The target is a transposase from the Terrabacteria group, or possibly one domain of it.

Target sequence: MHGRITVMSVRRKYPEELRERATRMAVEARREPERARGAIGRIAGELGVHPEALRTWVKKAEIDGGTRPGTTSQDAQRIRELEAENRELRRANEILRKASAYFALAELDRR

Starting binder: SLSPEERRRRGLQALLAATREVLRESRELLALVQEAEGMDPGHKRRLAQSIRDTIASLEGFEADLERMLA

Predicted starting complex, target first:
């Protein structure tokens, strides 16, 4: 057996319209108890997408839509921004630490 | 022309102003992190602690610079 399924999932991009349609169909099916079982596998087969790709898209959509717990795409973006700002402030702090030590040493030499 | 003492004082004043600005920004960032939605509680605690450590360090610098300028 070849590992080609993994390669296709990683390398190949599906048309955006196909991804959106497959995701919508699967999310809708999963909201209906009579259709929910096996929905990802069924719709992936019908539309010619890999089931694991569809599963990832559905998970993200359900989180963003509030029907599944998790970090939304909007929250994830906000968190990345906060982390970046923290890294910048930490760099500024290190610069200020070195500058303050320099001036403290210069003050001792003046005495 | 500035004397060596005047250059030193100007450098310390600039450093104090920069320290205070980064303090202000760090305190604002801490508040934003504490109120952030969707962040894992453990991750939020670690990020908040990192910011608190930065604030404590900057407060130390501020105090030292104020003494040097007194």
């Amino acid at each position: 057996m070849h590992g080609r399924i993994t390669v296709m999932s990683v390398r190949r991009k599906y048309p955006e319209e196909l991804r959106e349609r497959a995701t919508r169909m699967a999310v809708e099916a999963r909201r209906e108890p009579e259709r929910a079982r096996g929905a990802i596998g069924r719709i992936a087969g019908e539309l010619g997408v890999h089931p694991e790709a569809l599963r990832t898209w559905v998970k993200k959509a359900e989180i963003d839509g509030g029907t599944r717990p998790g970090t939304t795409s909007q929250d994830a973006q906000r968190i990345r921004e906060l982390e970046a700002e923290n890294r910048e402030l930490r760099r500024a702090n290190e610069i200020l630490r070195k500058a303050s030590a320099y001036f403290a040493l210069a003050e001792l030499d003046r005495r | 022309s500035l004397s060596p003492e005047e250059r030193r004082r100007r450098g310390l004043q600039a450093l104090l102003a920069a320290t205070r600005e980064v303090l202000r920004e760090s305190r604002e960032l801490l508040a934003l992190v504490q109120e952030a939605e969707g962040m894992d509680p453990g991750h939020k605690r670690r990020l908040a602690q990192s910011i608190r450590d930065t604030i404590a360090s900057l407060e130390g610098f501020e105090a030292d610079l104020e003494r040097m300028l007194a």

The site ran along a target helix from Asp75 to Arg110, with Thr71 in a nearby loop. It mixed nonpolar side chains, including Leu82, Leu89, Leu96 and Phe103, with polar ones such as Glu85, Asn86 and Asn93. The 70-residue minibinder lay against it as two helices joined by a loop.

Nothing was measured: all structures and effects on binding were computed. Each design was made from, and compared with, the best one so far, called the working design.

## Design 1: L15Y

L15Y replaced a leucine in the binder's first helix that rested against the target's Leu96, Ala99 and Phe103. Predicted binding deteriorated. The variant could not be placed reliably on the target, but tyrosine may be too bulky or polar for this nonpolar patch.

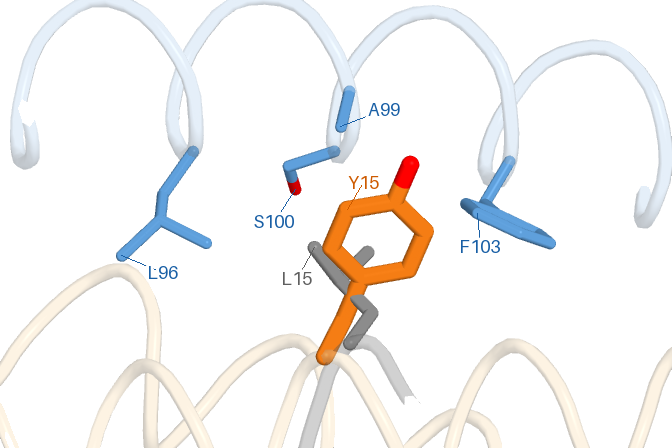
L15Y beside target Leu96, Ala99 and Phe103, with the old side chain gray, the new one orange and target residues blue. The close-ups each come from a single predicted structure, whose polar contacts are dashed; the text goes by what most predictions agree on, which may be fewer bonds.

## Design 2: E5H and V33M

In the first helix, E5H removed a salt bridge to target Arg110, and V33M lengthened a side chain touching target Leu82. If tested, the pair would be expected to finish far behind the working design. Its placement was uncertain, and lost charge pairing, crowding or both could be responsible.

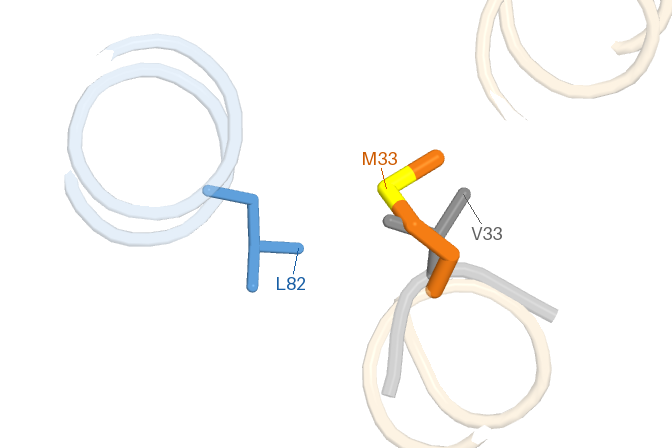
V33M near target Leu82, with the variant laid onto the earlier design's pose.

## Design 3: L32F

L32F put an aromatic ring late in the first helix, where leucine had met target Leu82. The variant's predicted affinity decreased sharply. No dependable arrangement emerged, possibly because a large, rigid ring kept the helices from settling together.

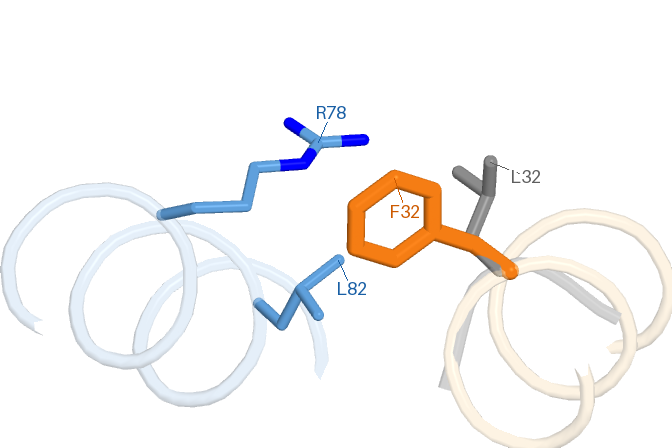
L32F overlaid on the earlier pose, beside target Arg78 and Leu82.

## Design 4: A36R

A36R changed a binder loop alanine that only grazed target Leu82. Modelled binding weakened after this swap. The new contacts were unresolved, though repulsion from the target's nearby Arg78 is a plausible cause.

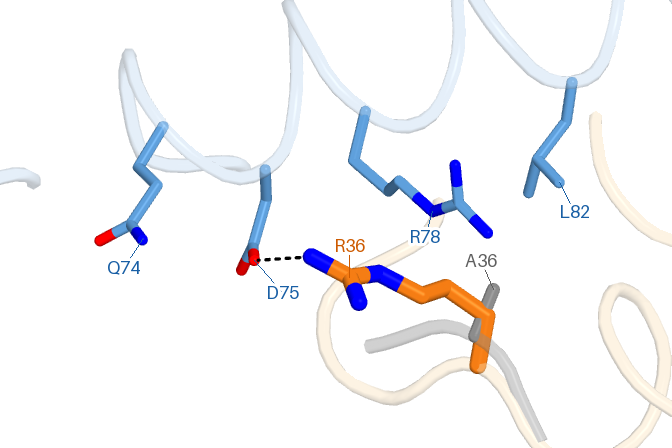
A36R with target Gln74, Asp75, Arg78 and Leu82.

## Design 5: I51V

I51V trimmed a second-helix isoleucine in marginal contact with target Asn86. The prediction put it ahead, and it became the working design. Valine touched Asn86 just as lightly, so the contacts did not explain the gain.

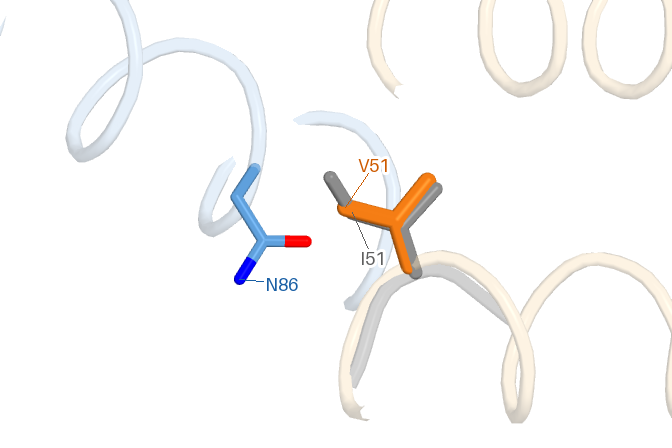
I51V beside target Asn86.

## Design 6: L47R

L47R introduced a charge in the second helix, where leucine had lain against target Asn86. Computed affinity fell steeply. The binder had no clear placement, perhaps because a partly buried position could not satisfy arginine's need for water or polar partners.

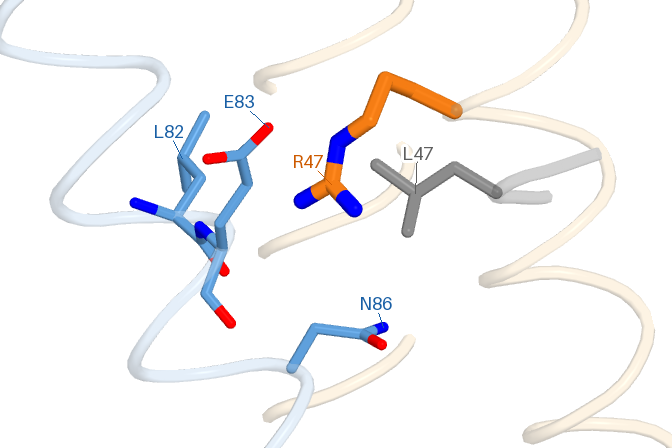
L47R among target Leu82, Glu83 and Asn86.

## Design 7: A18F

A18F enlarged a first-helix alanine that scarcely reached target Leu96. Predicted binding remained comparable, and the swap was not kept. The ring settled against Leu96 while the binder's Val22 lost its contact there, suggesting that one contact had merely displaced another.

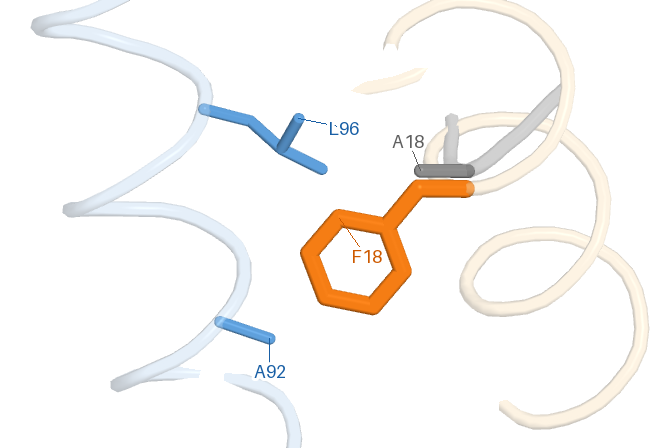
A18F near target Ala92 and Leu96.

## Design 8: V33F

V33F placed a ring where the binder's valine had contacted target Leu82. In a test, it would be expected to trail the working design badly. Its contacts could not be assigned. Together with the earlier design containing methionine here, this suggested little room for anything larger than valine.

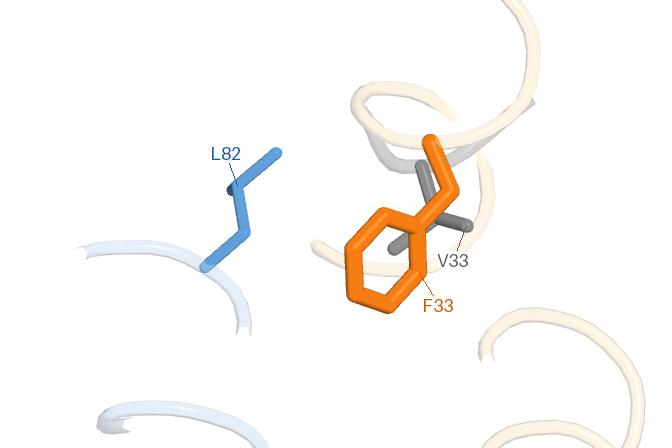
V33F beside target Leu82.

## Design 9: M39L and F61D

M39L altered the loop methionine lying against target Ile79, while F61D replaced a second-helix ring touching target Leu96 and Arg97. Predicted affinity dropped greatly, and the complex was poorly defined. Aspartate would offer little nonpolar surface to Leu96, but this design alone could not separate the swaps.

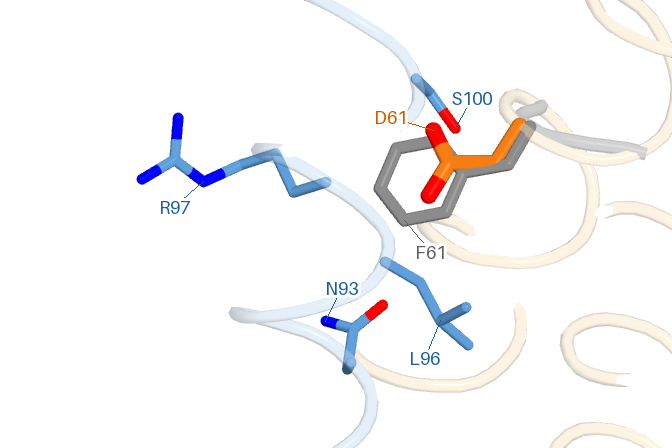
F61D superimposed on the earlier pose, with target Asn93, Leu96, Arg97 and Ser100.

## Design 10: M39L

M39L next appeared alone, again changing the binder's contact with target Ile79. Modelled binding deteriorated severely, with no trustworthy placement. Methionine's longer, flexible chain may reach Ile79 in a way branched leucine cannot. Since this swap sufficed for a large loss, the effect of F61D remained unknown.

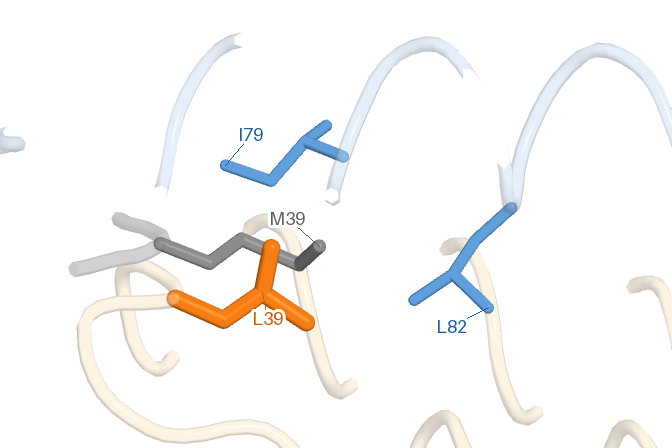
M39L near target Ile79 and Leu82.

## Design 11: A36L

A36L gave a larger nonpolar side chain to the loop position that skimmed target Leu82. It was predicted to come out level with the working design and was not retained. Leucine made fuller contact with Leu82, and binder Leu47 gained contact with target Glu83. The position apparently tolerated bulk without rewarding it, which fits charge having been arginine's problem.

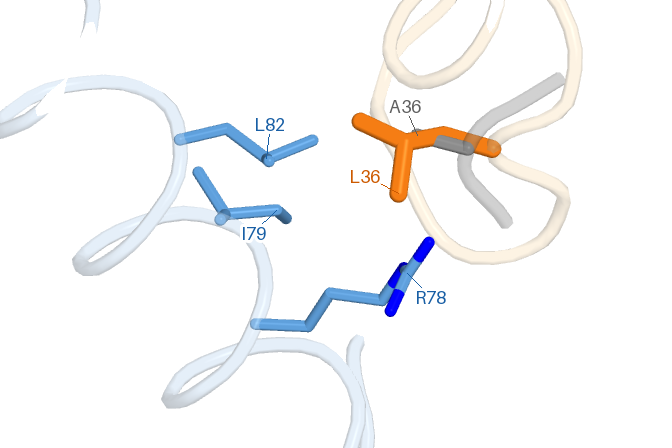
A36L with target Arg78, Ile79 and Leu82.

## Design 12: L12Y and V51H

L12Y changed a first-helix leucine set against target Phe103, and V51H changed the valine lightly touching target Asn86. Computed affinity decreased by a wide margin. The binder's position was unresolved; both swaps added bulk and polarity, and either could have disturbed the fit.

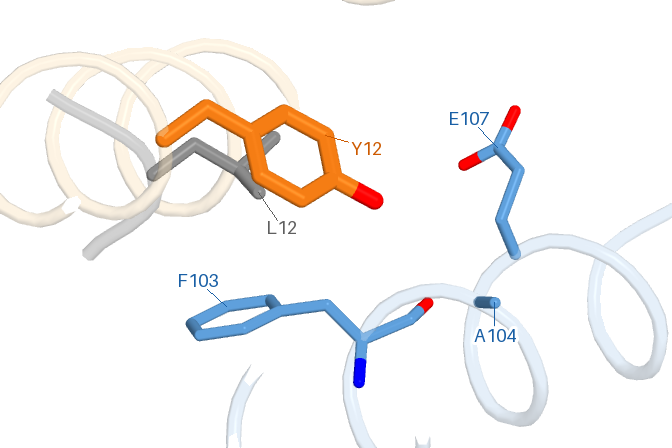
L12Y beside target Phe103, Ala104 and Glu107.

## Design 13: T19S and F61W

T19S shortened a first-helix residue at the fringe of target Leu96, while F61W enlarged the ring against target Leu96 and Arg97. Predicted binding declined. Serine stayed peripheral, and tryptophan contacted target Arg97 and Ser100 but no longer Leu96. Losing that nonpolar contact may have mattered, though neither swap was isolated.

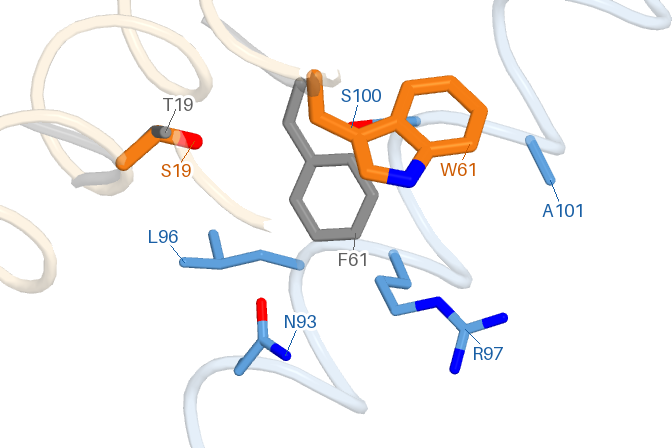
F61W and T19S with target Asn93, Leu96, Arg97 and Ser100.

## Design 14: L12K and L47D

L12K and L47D put charges in place of binder leucines touching target Phe103 and Asn86, respectively. If tested, this variant would be expected to fall far behind. No reliable complex was obtained. The cost of burying either charge is a likely reason, consistent with L47R.

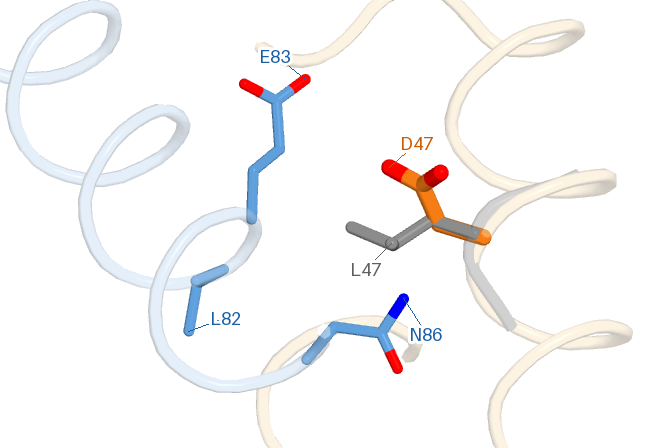
L47D laid onto the earlier pose, near target Leu82, Glu83 and Asn86.

## Design 15: L32A

L32A cut back the first-helix leucine that leaned on target Leu82. Predicted affinity increased, and the swap joined I51V in the working design. Alanine only brushed target Arg78 and Leu82. Elsewhere, binder Phe61 gained contact with target Ser100, and binder Glu37 approached the like-charged target Asp75. Given the loss with phenylalanine at position 32, a small residue there probably let the binder seat better.

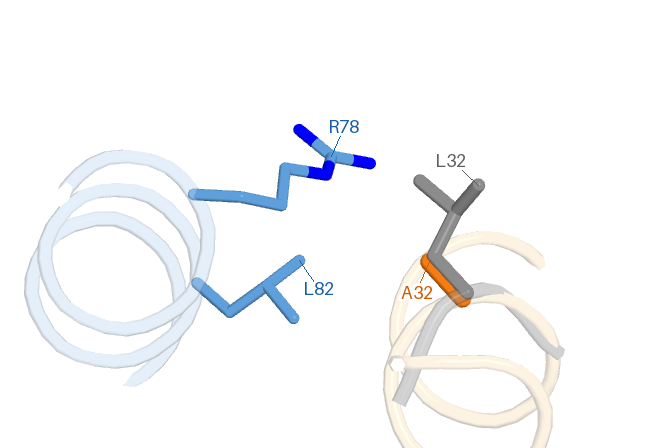
L32A beside target Arg78 and Leu82.

## Design 16: R8D and V51Q

R8D reversed the charge of a first-helix arginine that formed a salt bridge with target Glu107 and lay against the like-charged Arg110. V51Q replaced the valine bordering target Asn86. Modelled binding worsened greatly.

Glutamine hydrogen-bonded to Asn86 and binder His43 gained packing against target Glu83, but aspartate merely grazed target Phe103. The Glu107 bridge disappeared, as did binder Glu5's bridge to target Arg110 and binder Phe61's contact with target Ser100. Lost charge pairing may have outweighed the gains, although either swap could have contributed.

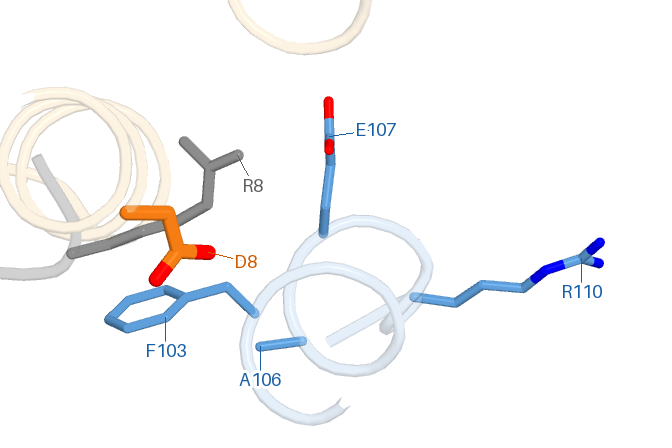
R8D with target Phe103, Glu107 and Arg110.

## Design 17: S26Q

S26Q extended a first-helix serine in faint contact with target Leu89. The prediction placed it far behind the working design. Its geometry was uncertain, but glutamine may have needed more room than the closely approaching helices allowed.

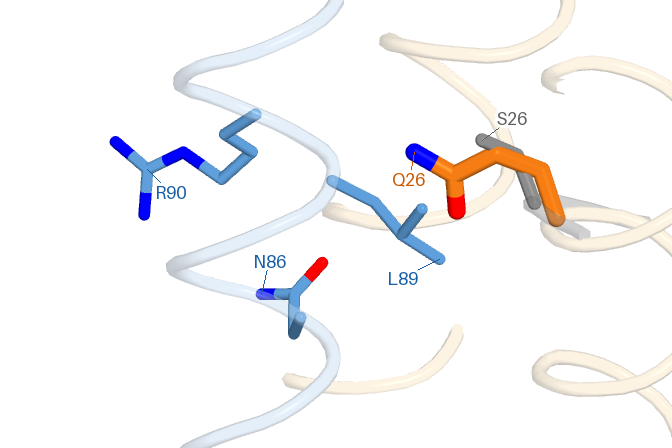
S26Q near target Asn86, Leu89 and Arg90.

## Design 18: E25R and F61I

E25R reversed the charge of a first-helix glutamate resting on target Leu89, and F61I replaced the ring contacting target Leu96, Arg97 and Ser100. Predicted affinity rose, and both swaps were kept.

Arginine preserved the Leu89 contact and formed salt bridges with target Glu85 and Glu88. Isoleucine retained Leu96 and Arg97, while binder Glu37 no longer sat close to target Asp75. Better charge matching is a reasonable explanation, but the gain could be assigned only to the pair.

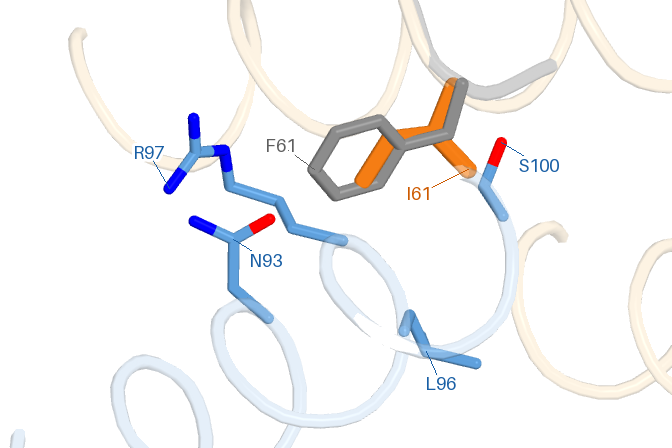
F61I with target Asn93, Leu96, Arg97 and Ser100.

## The resulting binder

Design 18 was the best overall, carrying E25R, L32A, I51V and F61I. Its predicted binding was far better than the starting binder's, and its interface was modelled with confidence.

Final sequence: SLSPEERRRRGLQALLAATREVLRRSRELLAAVQEAEGMDPGHKRRLAQSVRDTIASLEGIEADLERMLA

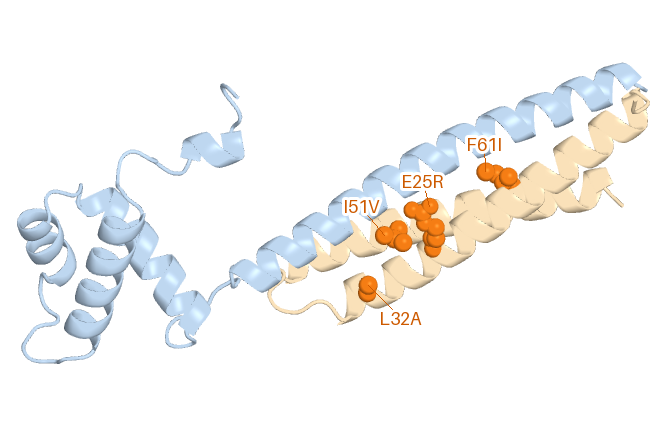
The whole final complex, with the target pale blue, the binder pale orange and side chains that differ from the start as orange spheres.

## What the target wants

The predictions favored a nonpolar stripe along the binder's first helix: Leu12, Leu15, Val22, Leu29 and Val33, covering the target from Phe103 back to Leu82. The binder's Met39 covered target Ile79, Leu47 met Asn86, Ile61 met Leu96 and Arg97, and Met68 met Phe103 and Ala104.

The favored design also matched charges, pairing binder Glu5 with target Arg110, binder Arg8 with target Glu107, and binder Arg25 with target Glu85 and Glu88. Hydrogen bonds ran from the binder's Gly38 backbone, His43, Ser50 and Ser57 to the target's Thr71, Glu83, Asn86 and Asn93, respectively, though those positions were never varied.

Near the target's Leu82 to Leu89 stretch, the predictions preferred compact binder residues: serine at 26, alanine at 32 and valine at 33 and 51. They disfavored rings at 15, 32 and 33, glutamine at 26, arginine at 36 and 47, and even the conservative leucine at 39. Extra nonpolar contact at 18 or 36 brought no predicted benefit.